Mutating a nanobody against CopC

The target is CopC, a periplasmic copper homeostasis protein from Alphaproteobacteria. Its sequence is: MPKALSYALLILAASASSAFAHAHLSSTVPSATSVVAAPTDITLKFSEGVEIGLSGVKVTGPDGHAAPTSEPSLVEGDDTQVRVRPSQPLQPGTYQVDWHVLAKDGHPTHGTYKFTVGP

The binder is a 123-residue nanobody that starts as: QVQLQESGGGLVQAGDSLRLSCAASGRTFDIYAMGWFRQAPGKEREFVAASGRTDYLADSVKGRFTISRNNAKNTVYLQMNSLKPEDTAVYYCVAPVPDERSGRNTRDFSSYWGQGTQVTVSS

Predicted complex (target, then binder):
């Protein structure tokens, strides 16, 4: 077991080279799984810059329907920070955020997270 | 599935213009944006331009290139003016496509690429 684990660590180190090409979600506002007052902005921070014109964010409300937002934009021109603004104040409940981005070299990534608006 | 077909590349002299086209076919109704990347020999692939609700251009091409789209034909155009030897590259068309059919309220995503068209700018 210990020698097999050491061999697996070497394999993991070799495969880490592919992470250079990926924009990973680093943080969000509101934070993933948090309970917050209704936000006016939903912000996603990535590990690398993204091409906003080929990236997207969708917010789904607690009723299962899309919560309309602005088009995604960069926060103060920072291509690692993507923002959308709800078109209407968000009602209490759990929201799902689905995102997809292209990194500066065109490598695609996507993911999902949730946050909750309290009463 | 989406297929992208580029055209319009070629060999030109510095200062010349070229117009690249990229036509999308297949399941095109979900295409909200199309764009261009390029890759020069020995360099990493880099963003050139994108057209959706808003157009975006890389700083290196602003003022020389323009992008436009014909949504009825699912075709994006890259007008390249005042070409420089530094613009020599393979130009790739790209379309990100959200998969709205994988569950009504679930978004998945595919990014489709053309095979590329060569642009060579001689000095």
């Amino acid at each position: 077991m210990p020698k097999a684990l050491s061999y697996a660590l070497l394999i993991l180190a070799a495969s880490a080279s592919s992470a250079f090409a990926h924009a990973h979600l680093s943080s969000t506002v509101p934070s993933a799984t948090s309970v917050v007052a209704a936000p006016t902005d939903i912000t996603l921070k990535f590990s690398e810059g993204v091409e906003i014109g080929l990236s997207g964010v969708k917010v789904t409300g607690p009723d299962g329907h899309a919560a309309p937002t602005s088009e995604p934009s960069l926060v103060e021109g920072d291509d690692t920070q993507v923002r959308v603004r709800p078109s209407q104040p968000l009602q209490p409940g759990t929201y799902q955020v689905d995102w997809h981005v292209l990194a500066k070299d065109g490598h695609p990534t996507h993911g999902t997270y949730k946050f909750t608006v309290g009463p | 599935q989406v297929q992208l077909q580029e055209s319009g590349g070629g060999l030109v002299q510095a200062g010349d213009s070229l117009r690249l086209s990229c036509a999308a076919s297949g399941r095109t109704f979900d295409i909200y944006a199309m764009g261009w990347f390029r890759q020069a020999p020995g360099k990493e692939r880099e963003f050139v331009a994108a057209s959706g609700r808003t157009d975006y251009l890389a700083d290196s091409v602003k003022g020389r290139f323009t992008i436009s789209r014909n949504n009825a034909k699912n075709t994006v155009y890259l007008q390249m003016n005042s070409l420089k030897p530094e613009d020599t590259a393979v130009y790739y068309c790209v379309a990100p496509v959200p998969d709205e059919r994988s569950g009504r309220n679930t978004r998945d995503f595919s990014s489709y690429w053309g095979q590329g068209t060569q642009v060579t700018v001689s000095s």

The site combines strands, bearing target K58, H100 and P108, with loops, bearing target L54, E71 and D105. Numbering is sequential along each chain, not by an antibody scheme, and residues are the binder's unless marked as the target's. Every complex here is modeled, and every outcome is predicted rather than measured. Each mutant is compared with the baseline, the best design so far.

Problem. G35 in CDR1 grazes target L54, and Y56 in CDR2 rests on target I52 and G53. What do G35I and Y56F do?

Solution. Predicted binding is far weaker, with no reliable pose. Isoleucine may crowd target L54, though losing the tyrosine hydroxyl could also matter.

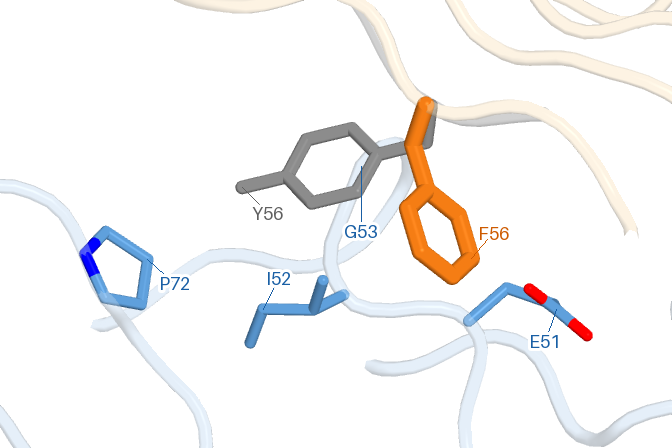
Y56F overlaid on the baseline pose near target I52 and G53, with the old side chain gray, the new orange and target residues blue. Dashes in these pictures mark polar contacts in a single prediction; a bond that most other predictions lack is treated as absent in the text.

Problem. In CDR3, P96 lies against target L54 and N105 brushes target Q96. How do P96V and N105G fare?

Solution. The mutant is predicted to bind worse. V96 touches target L54 and H100, but Y32 loses its hydrogen bond and packing with that histidine, a possible cause that neither mutation can be assigned alone.

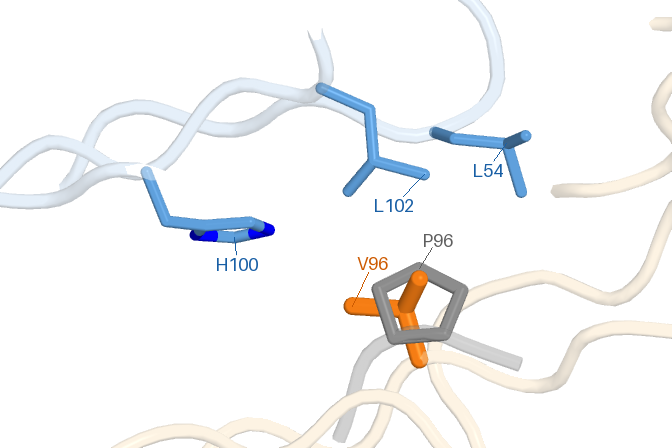
P96V beside target L54, H100 and L102.

Problem. S111 in CDR3 sits against target P108. What follows from S111R?

Solution. It is predicted to weaken binding greatly, and no dependable complex emerges. Long, charged arginine probably fits poorly where serine sat.

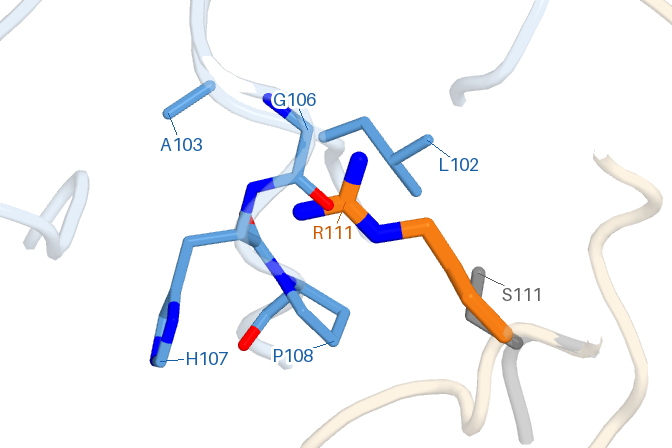
S111R overlaid on the baseline pose near target L102 and P108.

Problem. R53 in CDR2 forms a salt bridge with target E71, while P96 and R107 in CDR3 touch target L54 and D98, respectively. What about R53Y, P96A and R107K?

Solution. Predicted binding is much weaker, and the binder's placement is uncertain. Tyrosine cannot keep the salt bridge and alanine offers less packing surface, so either may contribute.

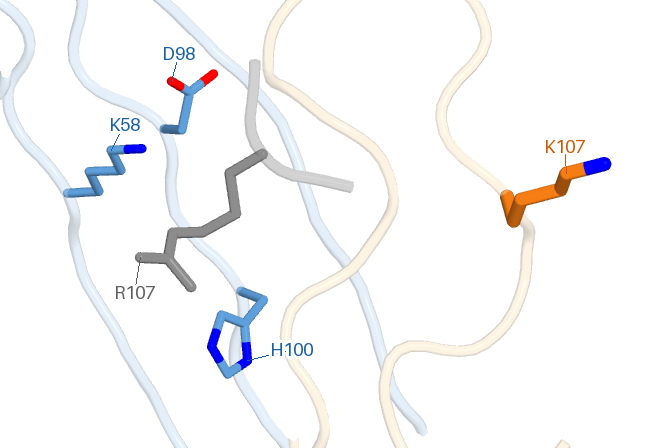
R107K overlaid on the baseline pose near target K58, D98 and H100.

Problem. Y32 in CDR1 hydrogen-bonds to target H100, and R107 leans on target D98. What happens with Y32K and R107Q?

Solution. This mutant is predicted to bind far worse, in a different pose. K32 only skims target K104 and Q107 has no lasting contact, suggesting that the old contacts helped orient the binder.

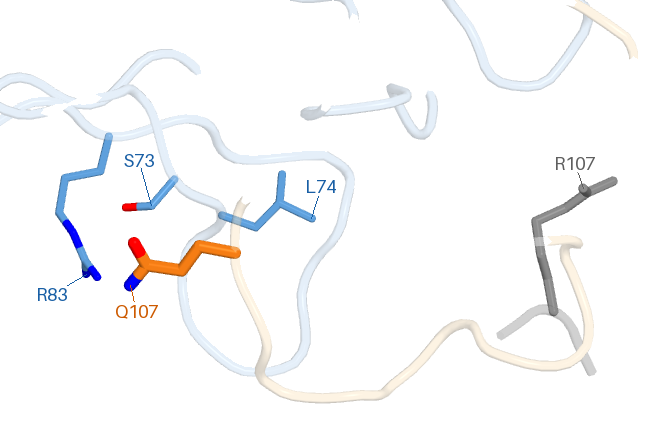
R107Q near target S73, L74 and R83, with the old binder overlaid on the mutant's pose.

Problem. R53 pairs with target E71, and D108 in CDR3 hydrogen-bonds to target H110. What do R53N and D108T bring?

Solution. They are predicted to strengthen binding, and both enter the baseline. N53 hydrogen-bonds to target E71, and T108 rests against target H110. Neutral side chains apparently serve here, though their separate contributions are unknown.

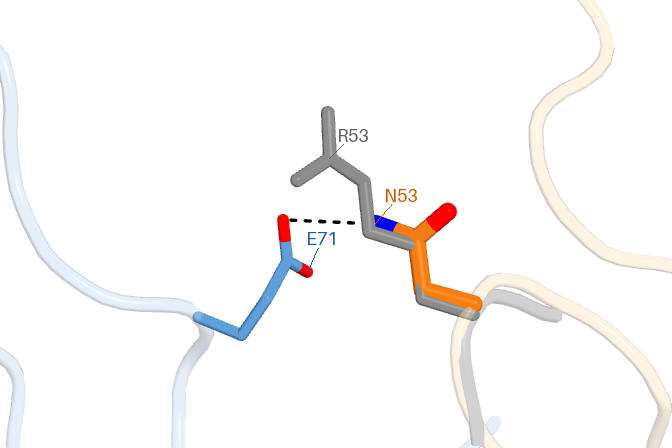
R53N beside target E71.

Problem. N53 hydrogen-bonds to target E71, while P98 in CDR3 has no stable partner. How do N53W and P98L fare?

Solution. Predicted binding is weaker. W53 contacts target E71, with a backbone hydrogen bond, L98 reaches target K58, and Y32 and F109 gain packing. These contacts do not explain the decline.

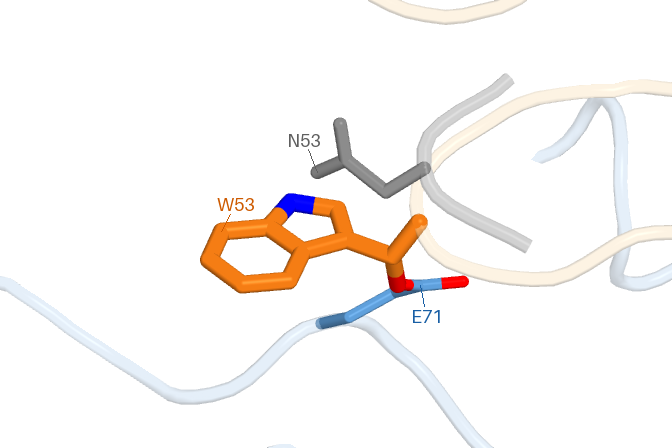
N53W beside target E71.

Problem. S110 in CDR3 makes no persistent target contact. Does S110Y matter?

Solution. It is predicted to weaken binding. The tyrosine finds no partner either, and although R107 now touches target K58, the cause is unclear.

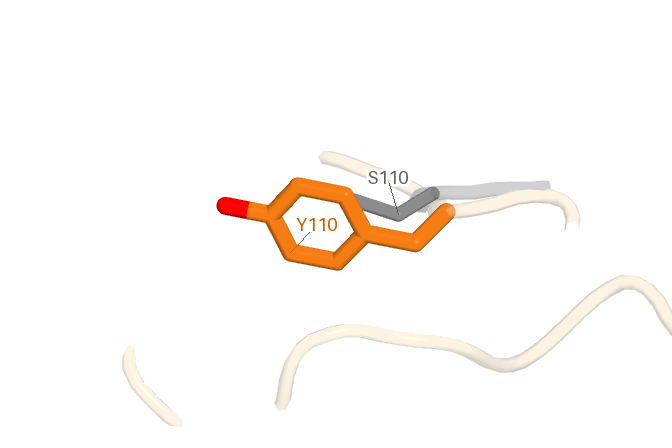
S110Y, with no target residue close enough to draw.

Problem. G52 in CDR2 has no regular contact, N53 bonds to target E71, and P96 meets target L54. What comes of G52R, N53S and P96V?

Solution. The mutant is predicted to bind better and becomes the baseline. R52 forms a salt bridge with target E71 and hydrogen-bonds to the backbone of target I52 and P72. S53 and V96 still touch their partners, A33 gains target L54, and Y32 and F109 gain target G56. Arginine plausibly helps by tying into neighboring target loops, but its effect is not isolated.

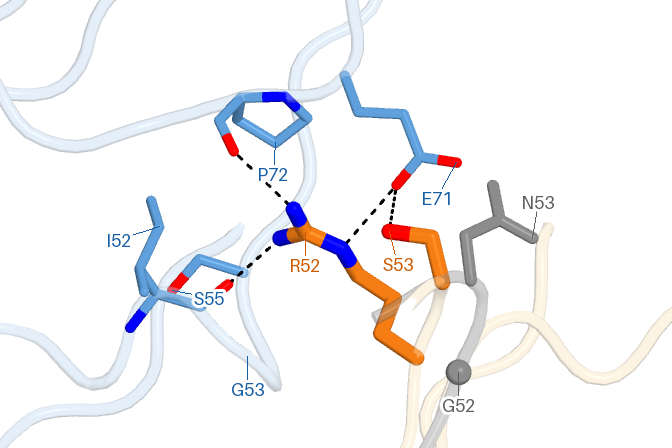
G52R and N53S among target I52, E71 and P72.

Problem. A50 in CDR2 nestles against target G53 and L54. In CDR3, R104 lacks a steady partner and N105 grazes target G64. What about A50D, R104M and N105E?

Solution. Predicted binding is far weaker, without a trustworthy pose. Burying aspartate's charge against a leucine is a likely cost, although the other mutations may contribute.

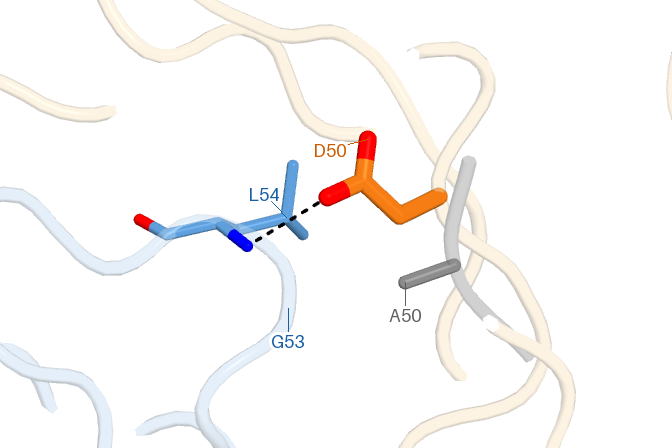
A50D beside target G53 and L54.

Problem. F109 in CDR3 covers target G56, K58 and H100, with a backbone hydrogen bond to the histidine. What does F109A do?

Solution. It is predicted to weaken binding sharply. A109 touches only target H100, and gains by Y32 and R52 do not compensate. The broad ring seems necessary to span these strands.

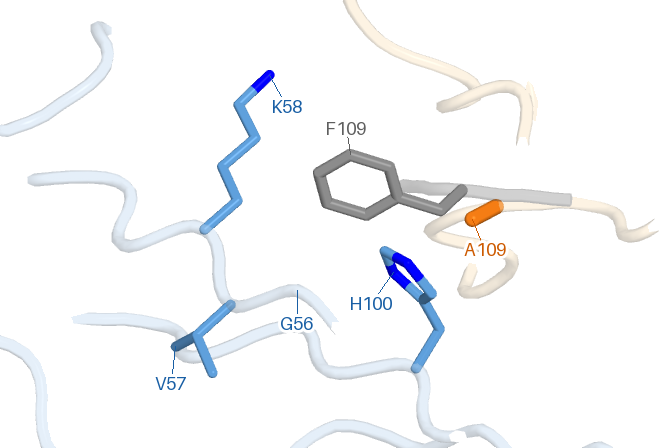
F109A facing target G56, K58 and H100.

Problem. V96 presses on target L54, while S111 now only brushes target H100, L102 and P108. How do V96A and S111V fare?

Solution. The mutant is predicted to bind much worse. V111 settles against target L102 and P108, but A96 scarcely reaches target L54, R52 loses its bond to target P72, and F109 leaves target K58. Looser packing around target L54 may be partly responsible.

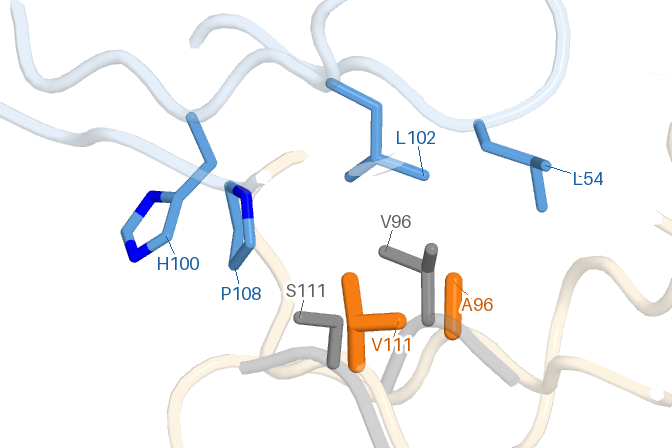
S111V and V96A with target L54, L102 and P108.

Problem. P98 still has no consistent target contact. What does P98L do alone?

Solution. Predicted binding is stronger, so L98 joins the baseline. It merely grazes target K58, and F109 loses its backbone bond to target H100, leaving the gain unexplained. The earlier decline with P98L may reflect N53W or the different baseline.

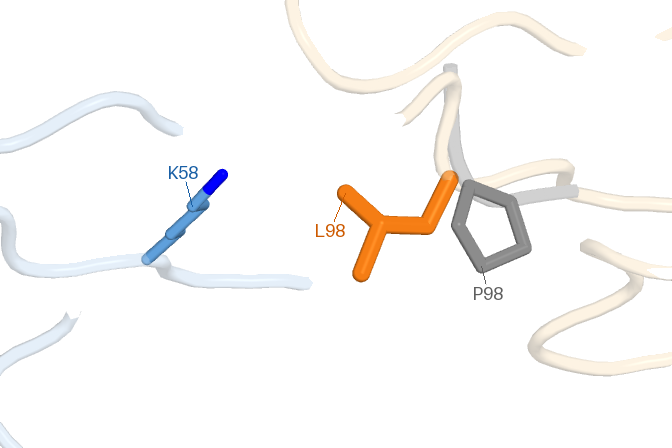
P98L beside target K58.

Problem. G35 skims target L54 and N105 skims target Q96. R52 pairs with target E71 and bonds to the backbone of target I52, S55 and P72. What follows from G35Y, R52K and N105P?

Solution. They are predicted to weaken binding severely, leaving no convincing pose. Lysine cannot reproduce arginine's spread of hydrogen bonds, tyrosine may crowd the interface, and proline could distort CDR3.

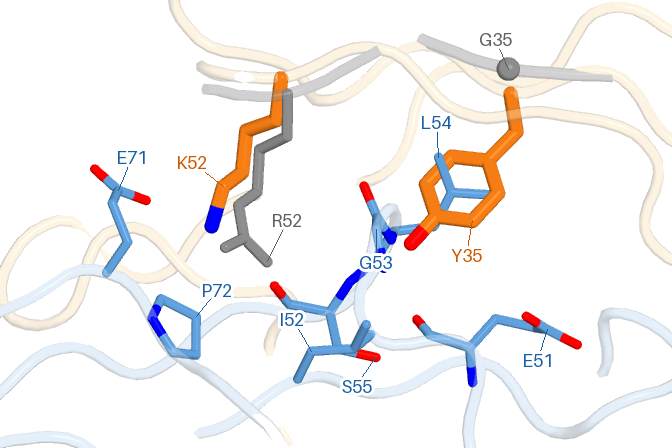
R52K and G35Y overlaid on the baseline pose near target L54, E71 and P72.

Problem. A33 in CDR1 touches target L54, while R107 now has no settled contact. What do A33I and R107P do?

Solution. Predicted binding is much weaker. I33 keeps target L54 and P107 brushes target D98 and H110, but Y32 loses target G56 and R52 trades its bond to target P72 for one to target G53. Extra bulk or a stiffer loop may displace these residues.

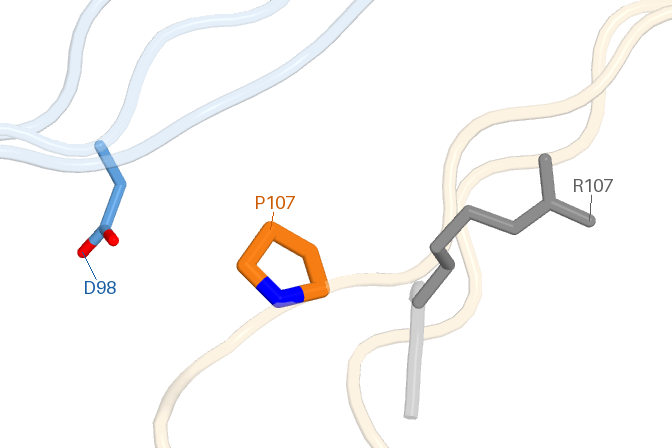
R107P near target D98, with the old binder overlaid on the mutant's pose.

Problem. R52 holds target E71 and nearby backbone, and S111 lightly touches target H100, L102 and P108. What about R52V and S111N?

Solution. This mutant is predicted to bind far worse. V52 hardly reaches target G53 and E71. Losing arginine's polar network probably outweighs N111's packing on target H100 and P108 and a new bond from S53 to target E71.

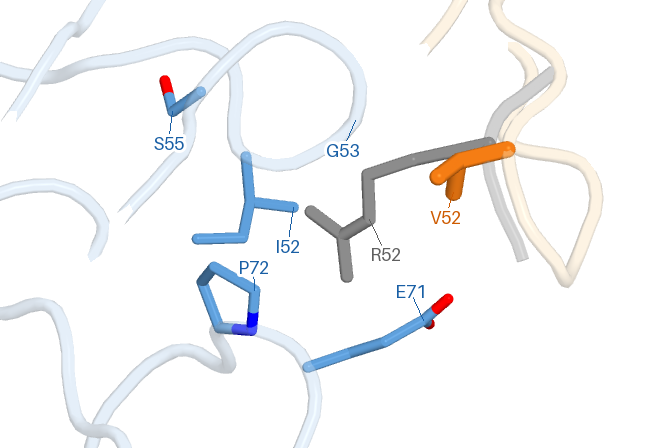
R52V among target I52, S55, E71 and P72.

Problem. R107 lacks a firm contact, F109 spans target G56, V57, K58 and H100, and S111 grazes target H100, L102 and P108. How do R107K, F109M and S111R fare?

Solution. They are predicted to weaken binding greatly. M109 keeps only target G56 and H100, K107 brushes target K58, and R111 meets target L102. The earlier single mutants suggest that both losing the ring and adding R111 hurt.

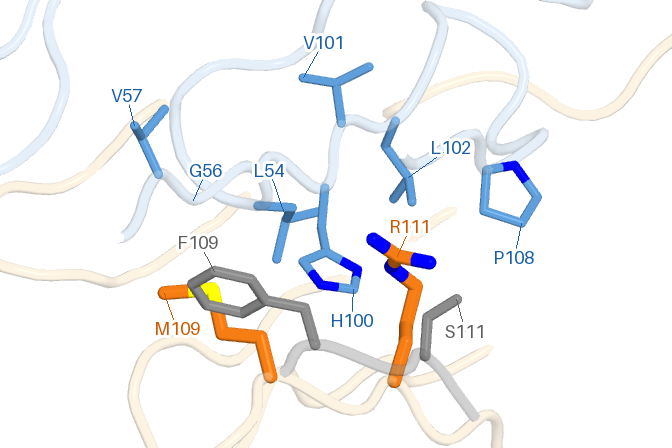
F109M and S111R with target G56, H100, L102 and P108.

The best design carries G52R, N53S (originally R53), P96V, P98L and D108T. It is predicted to bind far better than the start, with a confidently modeled interface. Its sequence is: QVQLQESGGGLVQAGDSLRLSCAASGRTFDIYAMGWFRQAPGKEREFVAASRSTDYLADSVKGRFTISRNNAKNTVYLQMNSLKPEDTAVYYCVAVVLDERSGRNTRTFSSYWGQGTQVTVSS

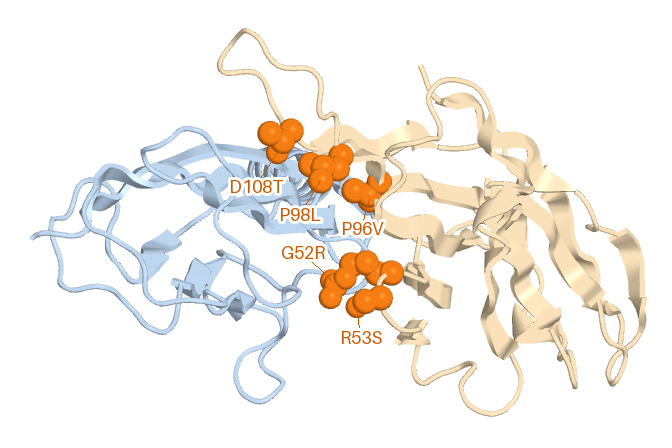
The final complex, with the target pale blue, the binder pale orange and side chains that differ from the start as orange spheres.

The predictions favor a close, nonpolar fit around target L54, supplied by A33, A50, V94, V96 and framework F37 and F47. They also favor arginine at 52 to engage target E71 and nearby backbone, a small polar neighbor at 53, and phenylalanine at 109 across the strands bearing target G56 and H100. Y32, Y56 and W113 add aromatic contacts, and leucine is preferred at 98 in this setting for unclear reasons.

Single mutants argue against alanine at 109, tyrosine at 110 and arginine at 111. Combined mutants suggest, less firmly, avoiding bulk at 33 and 35, charge at 50, alanine at 96 and replacement of R52. Added contacts alone do not ensure stronger predicted binding.